The target is bS16, a protein of the bacterial small ribosomal subunit. Its site spans a helical face (T68, S71, I72, R75, Y76), strand residues including L6, R8, Y17 and Y39, and loops carrying P15, R28 and P41 through A46.

Target sequence: MVKIRLTRVGAKNKPAYRIVAMDSREPRDGKHLEILGFYDPKTDPATIQLKEERILYWLSQGAQPTDTVLSILKRYGVWDKFLAMKKSAKSSA

The binder was a nanobody, numbered sequentially along its chain.

Starting sequence: QVKLQQSGGGLVQPGGSLRLSCAASESIDDIDMAGWYRQAPGNQRELVATIAGRTTTKYADSVKGRFTISRDNAKNTVYLQMNNLEPGDTAVYYCNLLRIYGDGGGEDYWGQGTQVTVSS

Backbone model:
């Protein structure tokens, strides 16, 4: 099963994160399949980057976001785009 | 366990202004993202504004230029300044905080909601 999750990078104080697709059997800091985004709260302004098209691809393949990633995707409109894509695909079958 | 108390809603005429407040029961220094959502009757809850870190903001197209999200960590409070209000802004407004832990997990905290009604 593929998960979409945050993985920690950066220094010990307030870490930065990659958003990644990875096999759920891998350790949290194990190999990932693809980097899908980046979040760094330490920069000013804070850095948030989402590879929307790649996130939508993995979601369409059945990847499961963690609750935290889901919250971010809803906040930035990516989850709504996925739901709209899923509804359209179902209607055209 | 963070508890959120919202205030500042009410009835206002078109063109008016309101400032919504969302006070946290604990320090918000470590909160990663804050946001305001709204839900009108019969509709799904929609994002209005979000702030990542202290200054990185994003707004729904329908409110851009009229609404401003901010946070004041000294007061443990997140604000939504709403100017030039329109009847279409009528909804229950919810504040939300997202905390991300070092392991990549996180928690969402939600306020109780406050009614904003824009009517002549």
């Amino acid at each position: 099963m593929v998960k979409i999750r945050l993985t920690r990078v950066g220094a010990k104080n307030k870490p930065a994160y990659r958003i990644v697709a990875m096999d759920s059997r891998e350790p949290r800091d194990g190999k990932h399949l693809e980097i899908l985004g980046f979040y760094d709260p330490k920069t000013d302004p804070a850095t948030i980057q989402l590879k929307e098209e790649r996130i939508l691809y993995w979601l369409s393949q059945g990847a499961q976001p963690t609750d935290t990633v889901l919250s971010i995707l809803k906040r930035y409109g990516v989850w709504d785009k996925f739901l709209a894509m899923k509804k359209s695909a179902k209607s055209s079958a | 366990q963070v508890k959120l108390q919202q205030s500042g809603g009410g009835l206002v005429q078109p063109g008016g202004s309101l400032r919504l407040s969302c006070a946290a029961s604990e320090s918000i220094d470590d909160i990663d993202m804050a946001g305001w959502y709204r839900q009108a009757p019969g509709n799904q809850r929609e994002l209005v504004a979000t702030i990542a870190g202290r200054t990185t903001t994003k707004y729904a197209d329908s409110v851009k230029g009229r609404f401003t999200i901010s946070r004041d960590n000294a007061k443990n409070t997140v604000y939504l300044q709403m100017n030039n209000l329109e009847p279409g802004d009528t909804a229950v407004y919810y504040c939300n905080l997202l905390r991300i832990y070092g392991d990549g997990g996180g928690e969402d905290y939600w306020g109780q909601g406050t009614q904003v009604t824009v009517s002549s």

All structures and binding outcomes here were estimated by computation, and none was measured. Each step changed the current lead, the best design up to that point.

Engineered into the starting design, T50S and G106R were predicted to loosen binding sharply. T50 in CDR2 had hydrogen-bonded to and rested against target R75, while the backbone of G106 in CDR3 bonded to target T68. The variant had no reliable pose, and neither change could be singled out.

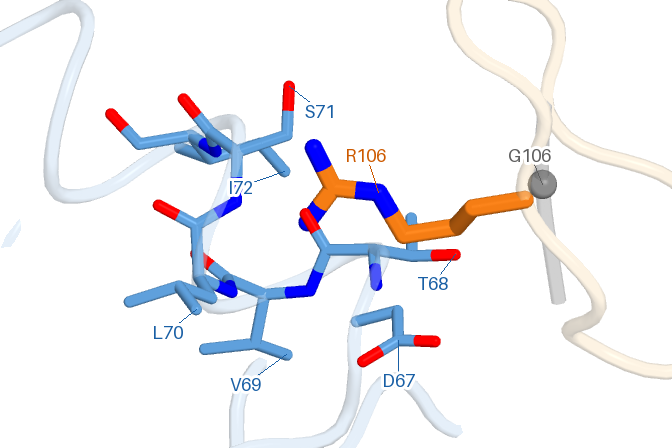
G106R overlaid on the earlier pose near target T68 and S71, with the old side chain gray, the new one orange and target residues blue. Here and below, any dashes link polar atoms that lie close in one sampled model; only those that persist from model to model count as bonds in the text.

For T55V with L98S, the takeaway was a large drop in predicted binding. Valine lacks the hydroxyl that T55 in CDR2 could offer target D44, and serine has little of the bulk that L98 in CDR3 laid against target S71. No dependable pose emerged to separate these effects.

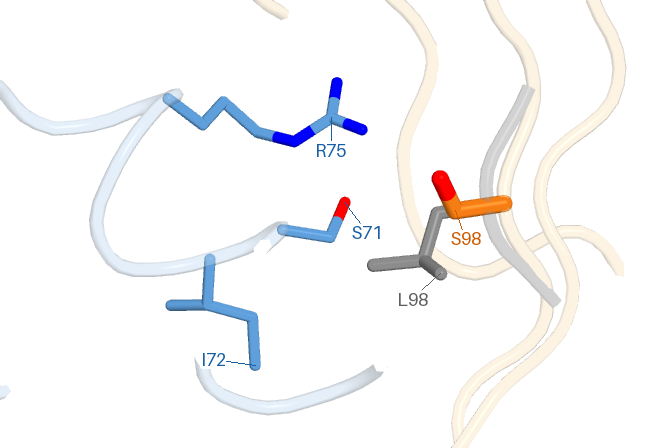
L98S overlaid on the earlier pose near target S71, I72 and R75.

With Y101V and D103N, both in CDR3, modelled binding worsened. N103 still lay against target R28, but V101 lost the backbone hydrogen bond to target Y17, and binder I100 left target T68. That pattern suggested trouble around position 101, without isolating it.

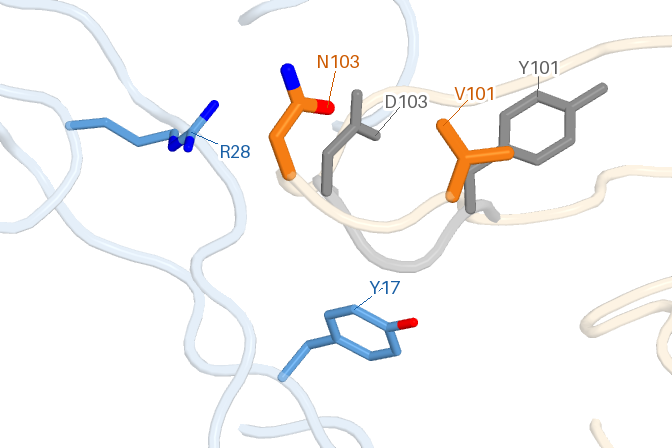
Y101V and D103N with target Y17 and R28.

The L98E variant was predicted to be far less able to bind. No convincing pose formed, even with target R75 nearby as a possible charge partner. Both polar replacements had now fared badly, suggesting that the spot against target S71 suited a hydrophobic side chain.

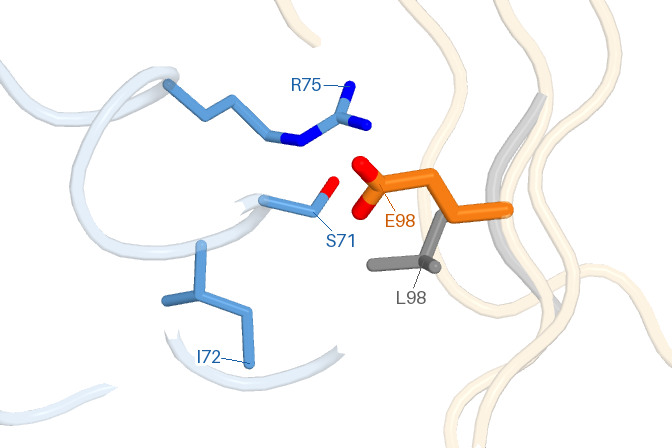
L98E overlaid on the earlier pose near target S71, I72 and R75.

Introduced into CDR1, I31S tightened predicted binding and became the current lead. Isoleucine had made no consistent contact, whereas the backbone of S31 bonded to target Y39. Binder D32 gave up its contacts with that tyrosine, and binder D30 gained a salt bridge to target K42. The benefit probably came from the loop settling differently.

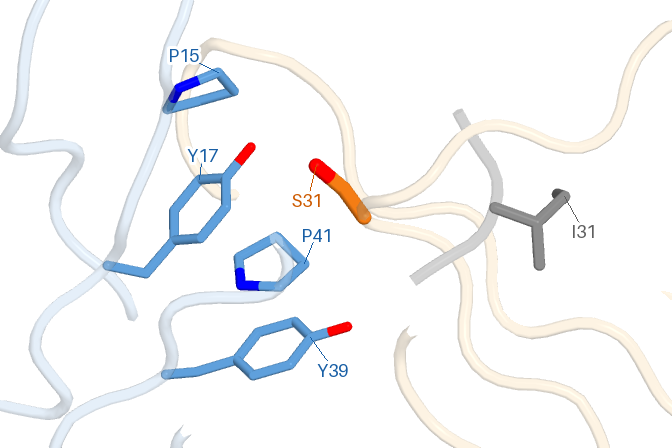
I31S near target Y17, Y39 and P41, with the old binder overlaid on the new pose.

The takeaway for D30L was better predicted binding, and it was carried forward. Leucine traded the salt bridge for packing against target P41 and K42, while binder S31 gained a hydrogen bond and packing with target Y17. Exposed salt bridges often contribute little, so covering the proline ring may have been worth more.

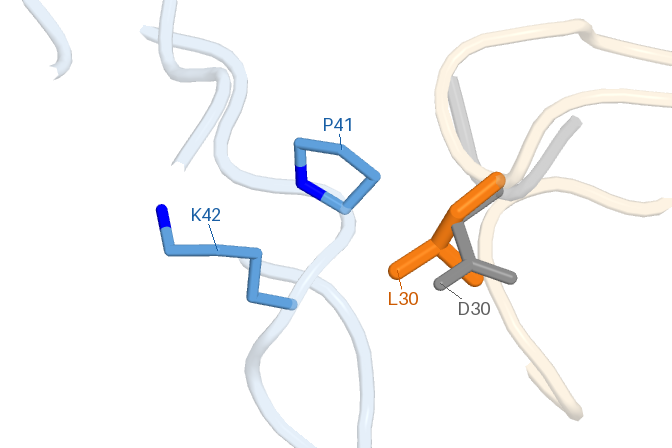
D30L with target P41 and K42.

With L30I, computed binding held about level, and the lead kept leucine. Isoleucine stayed against target P41 but lost target K42, implying that the proline was the more important partner.

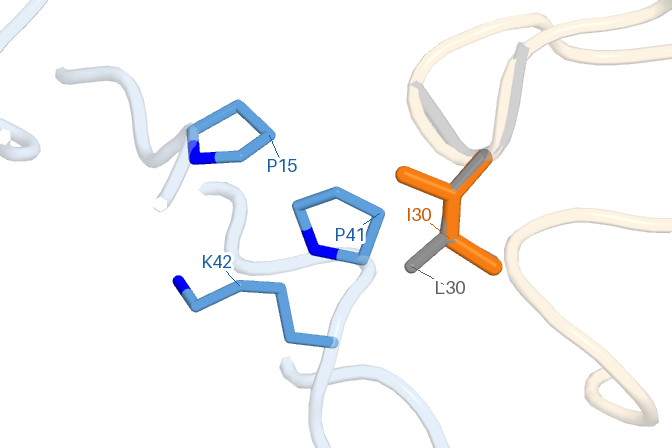
L30I with target P15, P41 and K42.

The I100P variant was expected to bind much less well. I100 in CDR3 had nestled among target L6, Y17 and Y39, and proline retained only Y17. Binder M33 also lost target I72, and binder D108 its salt bridge to target R75, despite new helix contacts from binder T50 and L98. Proline probably underfilled the hydrophobic patch and constrained the loop.

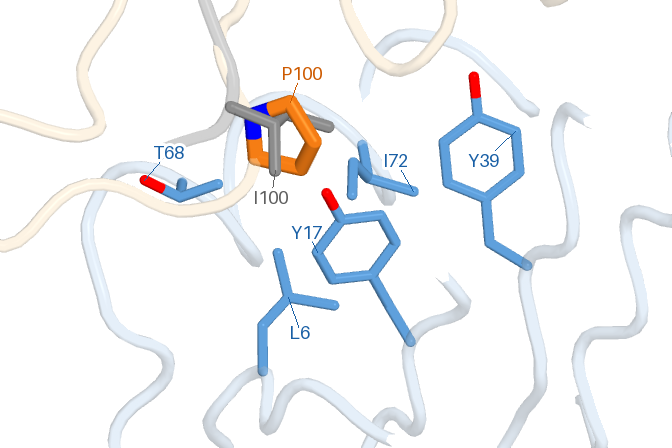
I100P with target L6, Y17 and Y39.

Placed in the current lead, D103Y roughly preserved predicted binding and was not adopted. D103 by then formed a salt bridge with target R28, whereas tyrosine only grazed target L6 and R8. The bridge appeared dispensable.

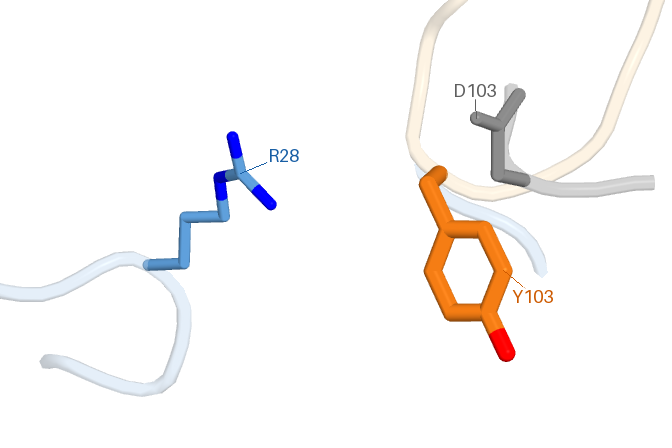
D103Y with target R28.

For L30N, modelled binding deteriorated. Asparagine merely brushed target Y39 and P41, and binder S31 lost its hold on target Y17. Since leucine and isoleucine both outperformed a similarly sized polar residue, hydrophobicity seemed to be what position 30 needed.

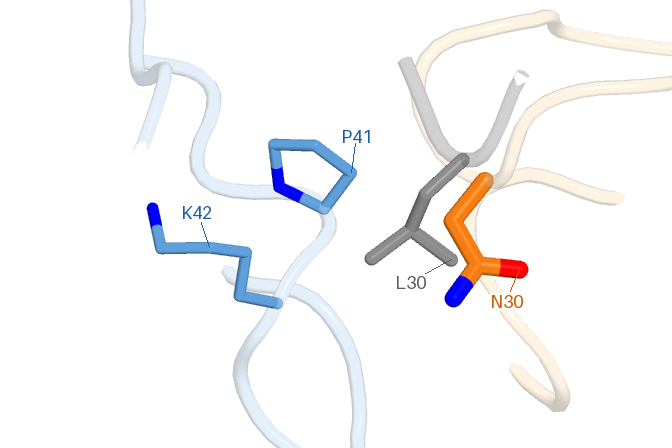
L30N with target P41 and K42.

With G35Y in CDR1 and G105E in CDR3, predicted binding fell steeply. Both glycines had been marginal contacts. Y35 now leaned on target R75, binder Y37 hydrogen-bonded to it, and E105 formed a salt bridge with target R5. However, binder M33 lost target R75 and Y76, and binder S31 its bond to target Y17. The added bulk may have displaced more useful contacts.

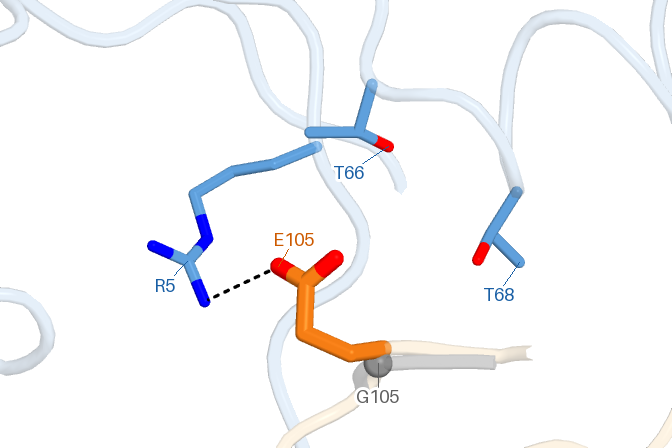
G105E with target R5, T66 and T68.

The S31D and G104P variant was computed to be far less able to bind. D31 kept serine's hydrogen bonds and added packing on target P15 and P41, while position 104 in CDR3 remained peripheral. The contacts did not explain the loss, though a charge among nonpolar rings or a stiffened CDR3 could have.

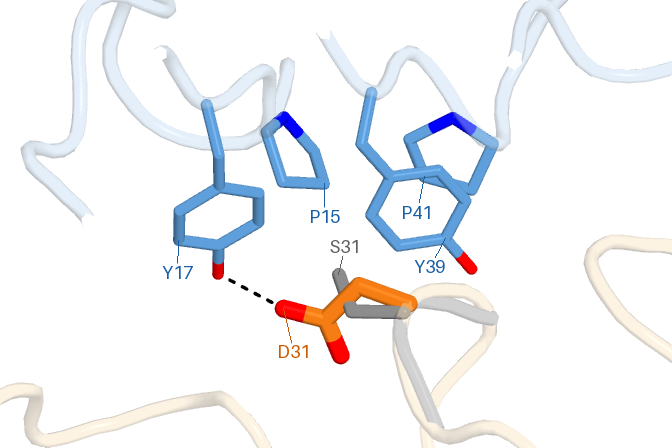
S31D with target P15, Y17, Y39 and P41.

Engineered together, S31P and T56R tightened predicted binding and gave the new lead. P31 lost the hydrogen bond to target Y17 but kept the backbone bond to Y39 and sat among target P15, Y17 and P41, a natural setting for a nonpolar ring. In CDR2, R56 retained the bond to the backbone of target A46, and its longer side chain lay along target P45, A46 and I48. Either change, or both, could have supplied the gain.

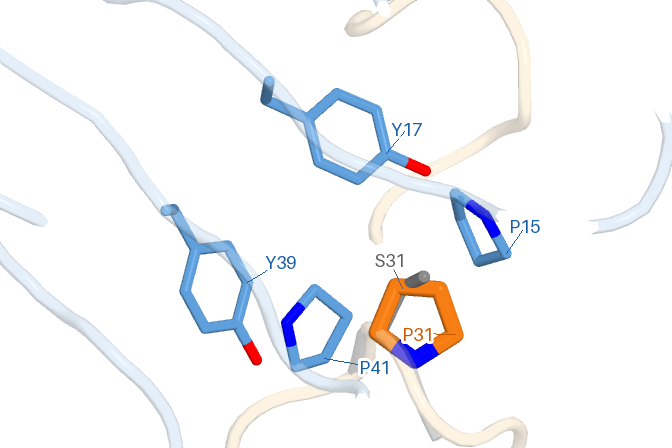
S31P with target P15, Y17, Y39 and P41.

The takeaway for G106N was much weaker predicted binding. Asparagine bonded to and pressed against target T68, and the backbone of binder G104 also bonded there. But binder I100 lost target L6 and Y39, and binder Y101 its bond to target Y17. As the arginine-containing variant had also done poorly, CDR3 probably needed glycine's small size or flexibility here.

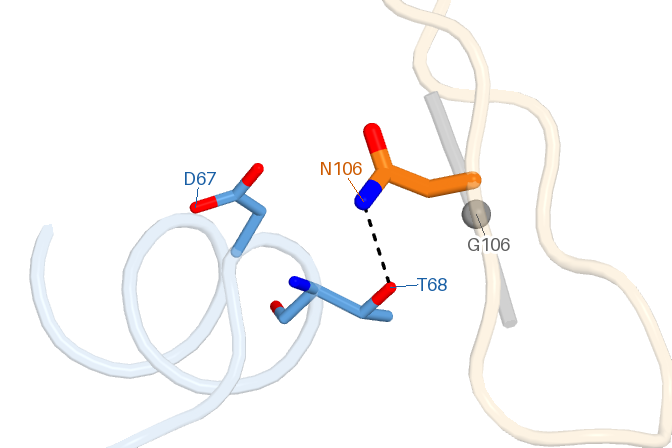
G106N with target D67 and T68.

With G102R in CDR3, modelled binding held, and the lead was unchanged. The backbone bond to target R8 gave way to glancing contacts with target R8, K12 and Y17, and binder R54 lost its bond to the backbone of target K42. Neither bond appeared essential.

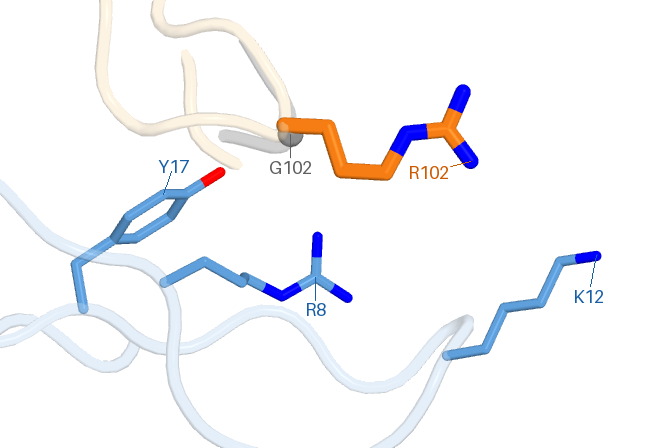
G102R with target R8, K12 and Y17.

The G53R variant was predicted to bind far less well. G53 in CDR2 had sat just within reach of target Y39, P41 and A46, and arginine yielded no trustworthy pose. There was probably too little room for a long, charged side chain.

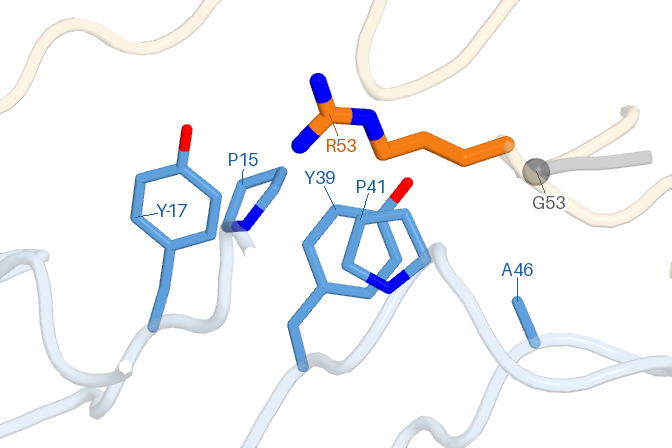
G53R overlaid on the earlier pose near target Y39, P41 and A46.

Introduced at the base of CDR3, N96Y loosened computed binding. Tyrosine kept a hydrogen bond to target R75 and added packing, but binder M33 lost target R75 and Y76, and binder R54 lost target K42. As in the G35Y variant, a ring beside R75 seemed to crowd out the methionine.

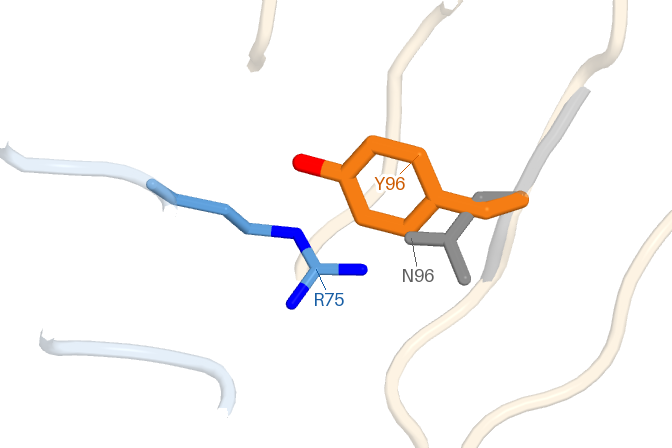
N96Y with target R75.

For D103Q, predicted binding held steady, and the lead kept aspartate. Glutamine lay against target R28 without a salt bridge, and binder M33 slipped off target Y76. This again suggested that position 103 did not need a charge.

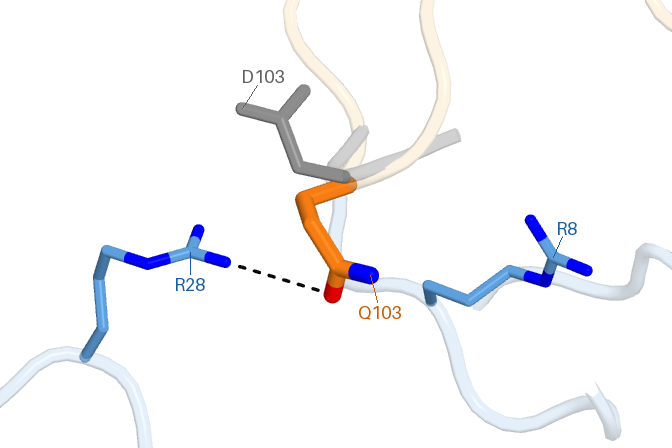
D103Q with target R8 and R28.

The best design overall carried D30L, I31P (by way of serine) and T56R. It had a confidently modelled interface and was predicted to bind far better than the start.

Final sequence: QVKLQQSGGGLVQPGGSLRLSCAASESIDLPDMAGWYRQAPGNQRELVATIAGRTRTKYADSVKGRFTISRDNAKNTVYLQMNNLEPGDTAVYYCNLLRIYGDGGGEDYWGQGTQVTVSS

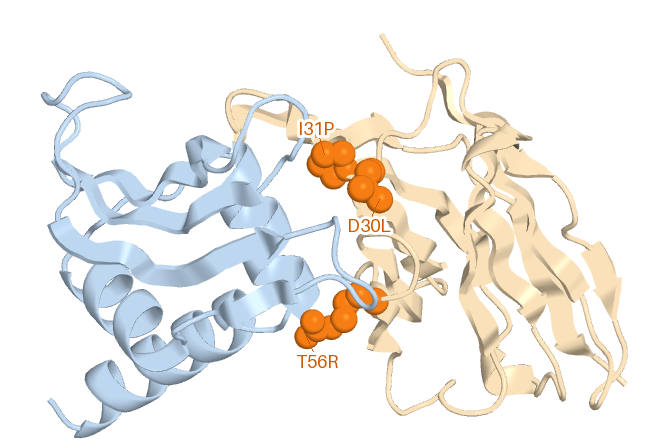
The final complex, with the target pale blue, the binder pale orange and side chains that differ from the start as orange spheres.

For this target, the predictions favored nonpolar coverage of its exposed rings. That meant leucine or isoleucine at binder position 30 against target P41, and I100 filling the patch of target L6, Y17 and Y39. P31 among the target's rings and R56 along its P45 to I48 stretch were favored as a pair. Along the target helix, the preferred arrangement kept binder M33 and L98 for packing, with compact polar T50, N96 and D108 around target R75. Binder T55 and Y101 also seemed worth keeping, though neither was tested alone.

The predictions favored glycine at binder positions 53 and 106, while 102 and 103 tolerated substitution without gain. They argued against polar residues at 30 or 98, proline at 100, and aromatic bulk beside target R75. New contacts were a poor bargain wherever they pulled binder M33 off the helix or I100 off its patch.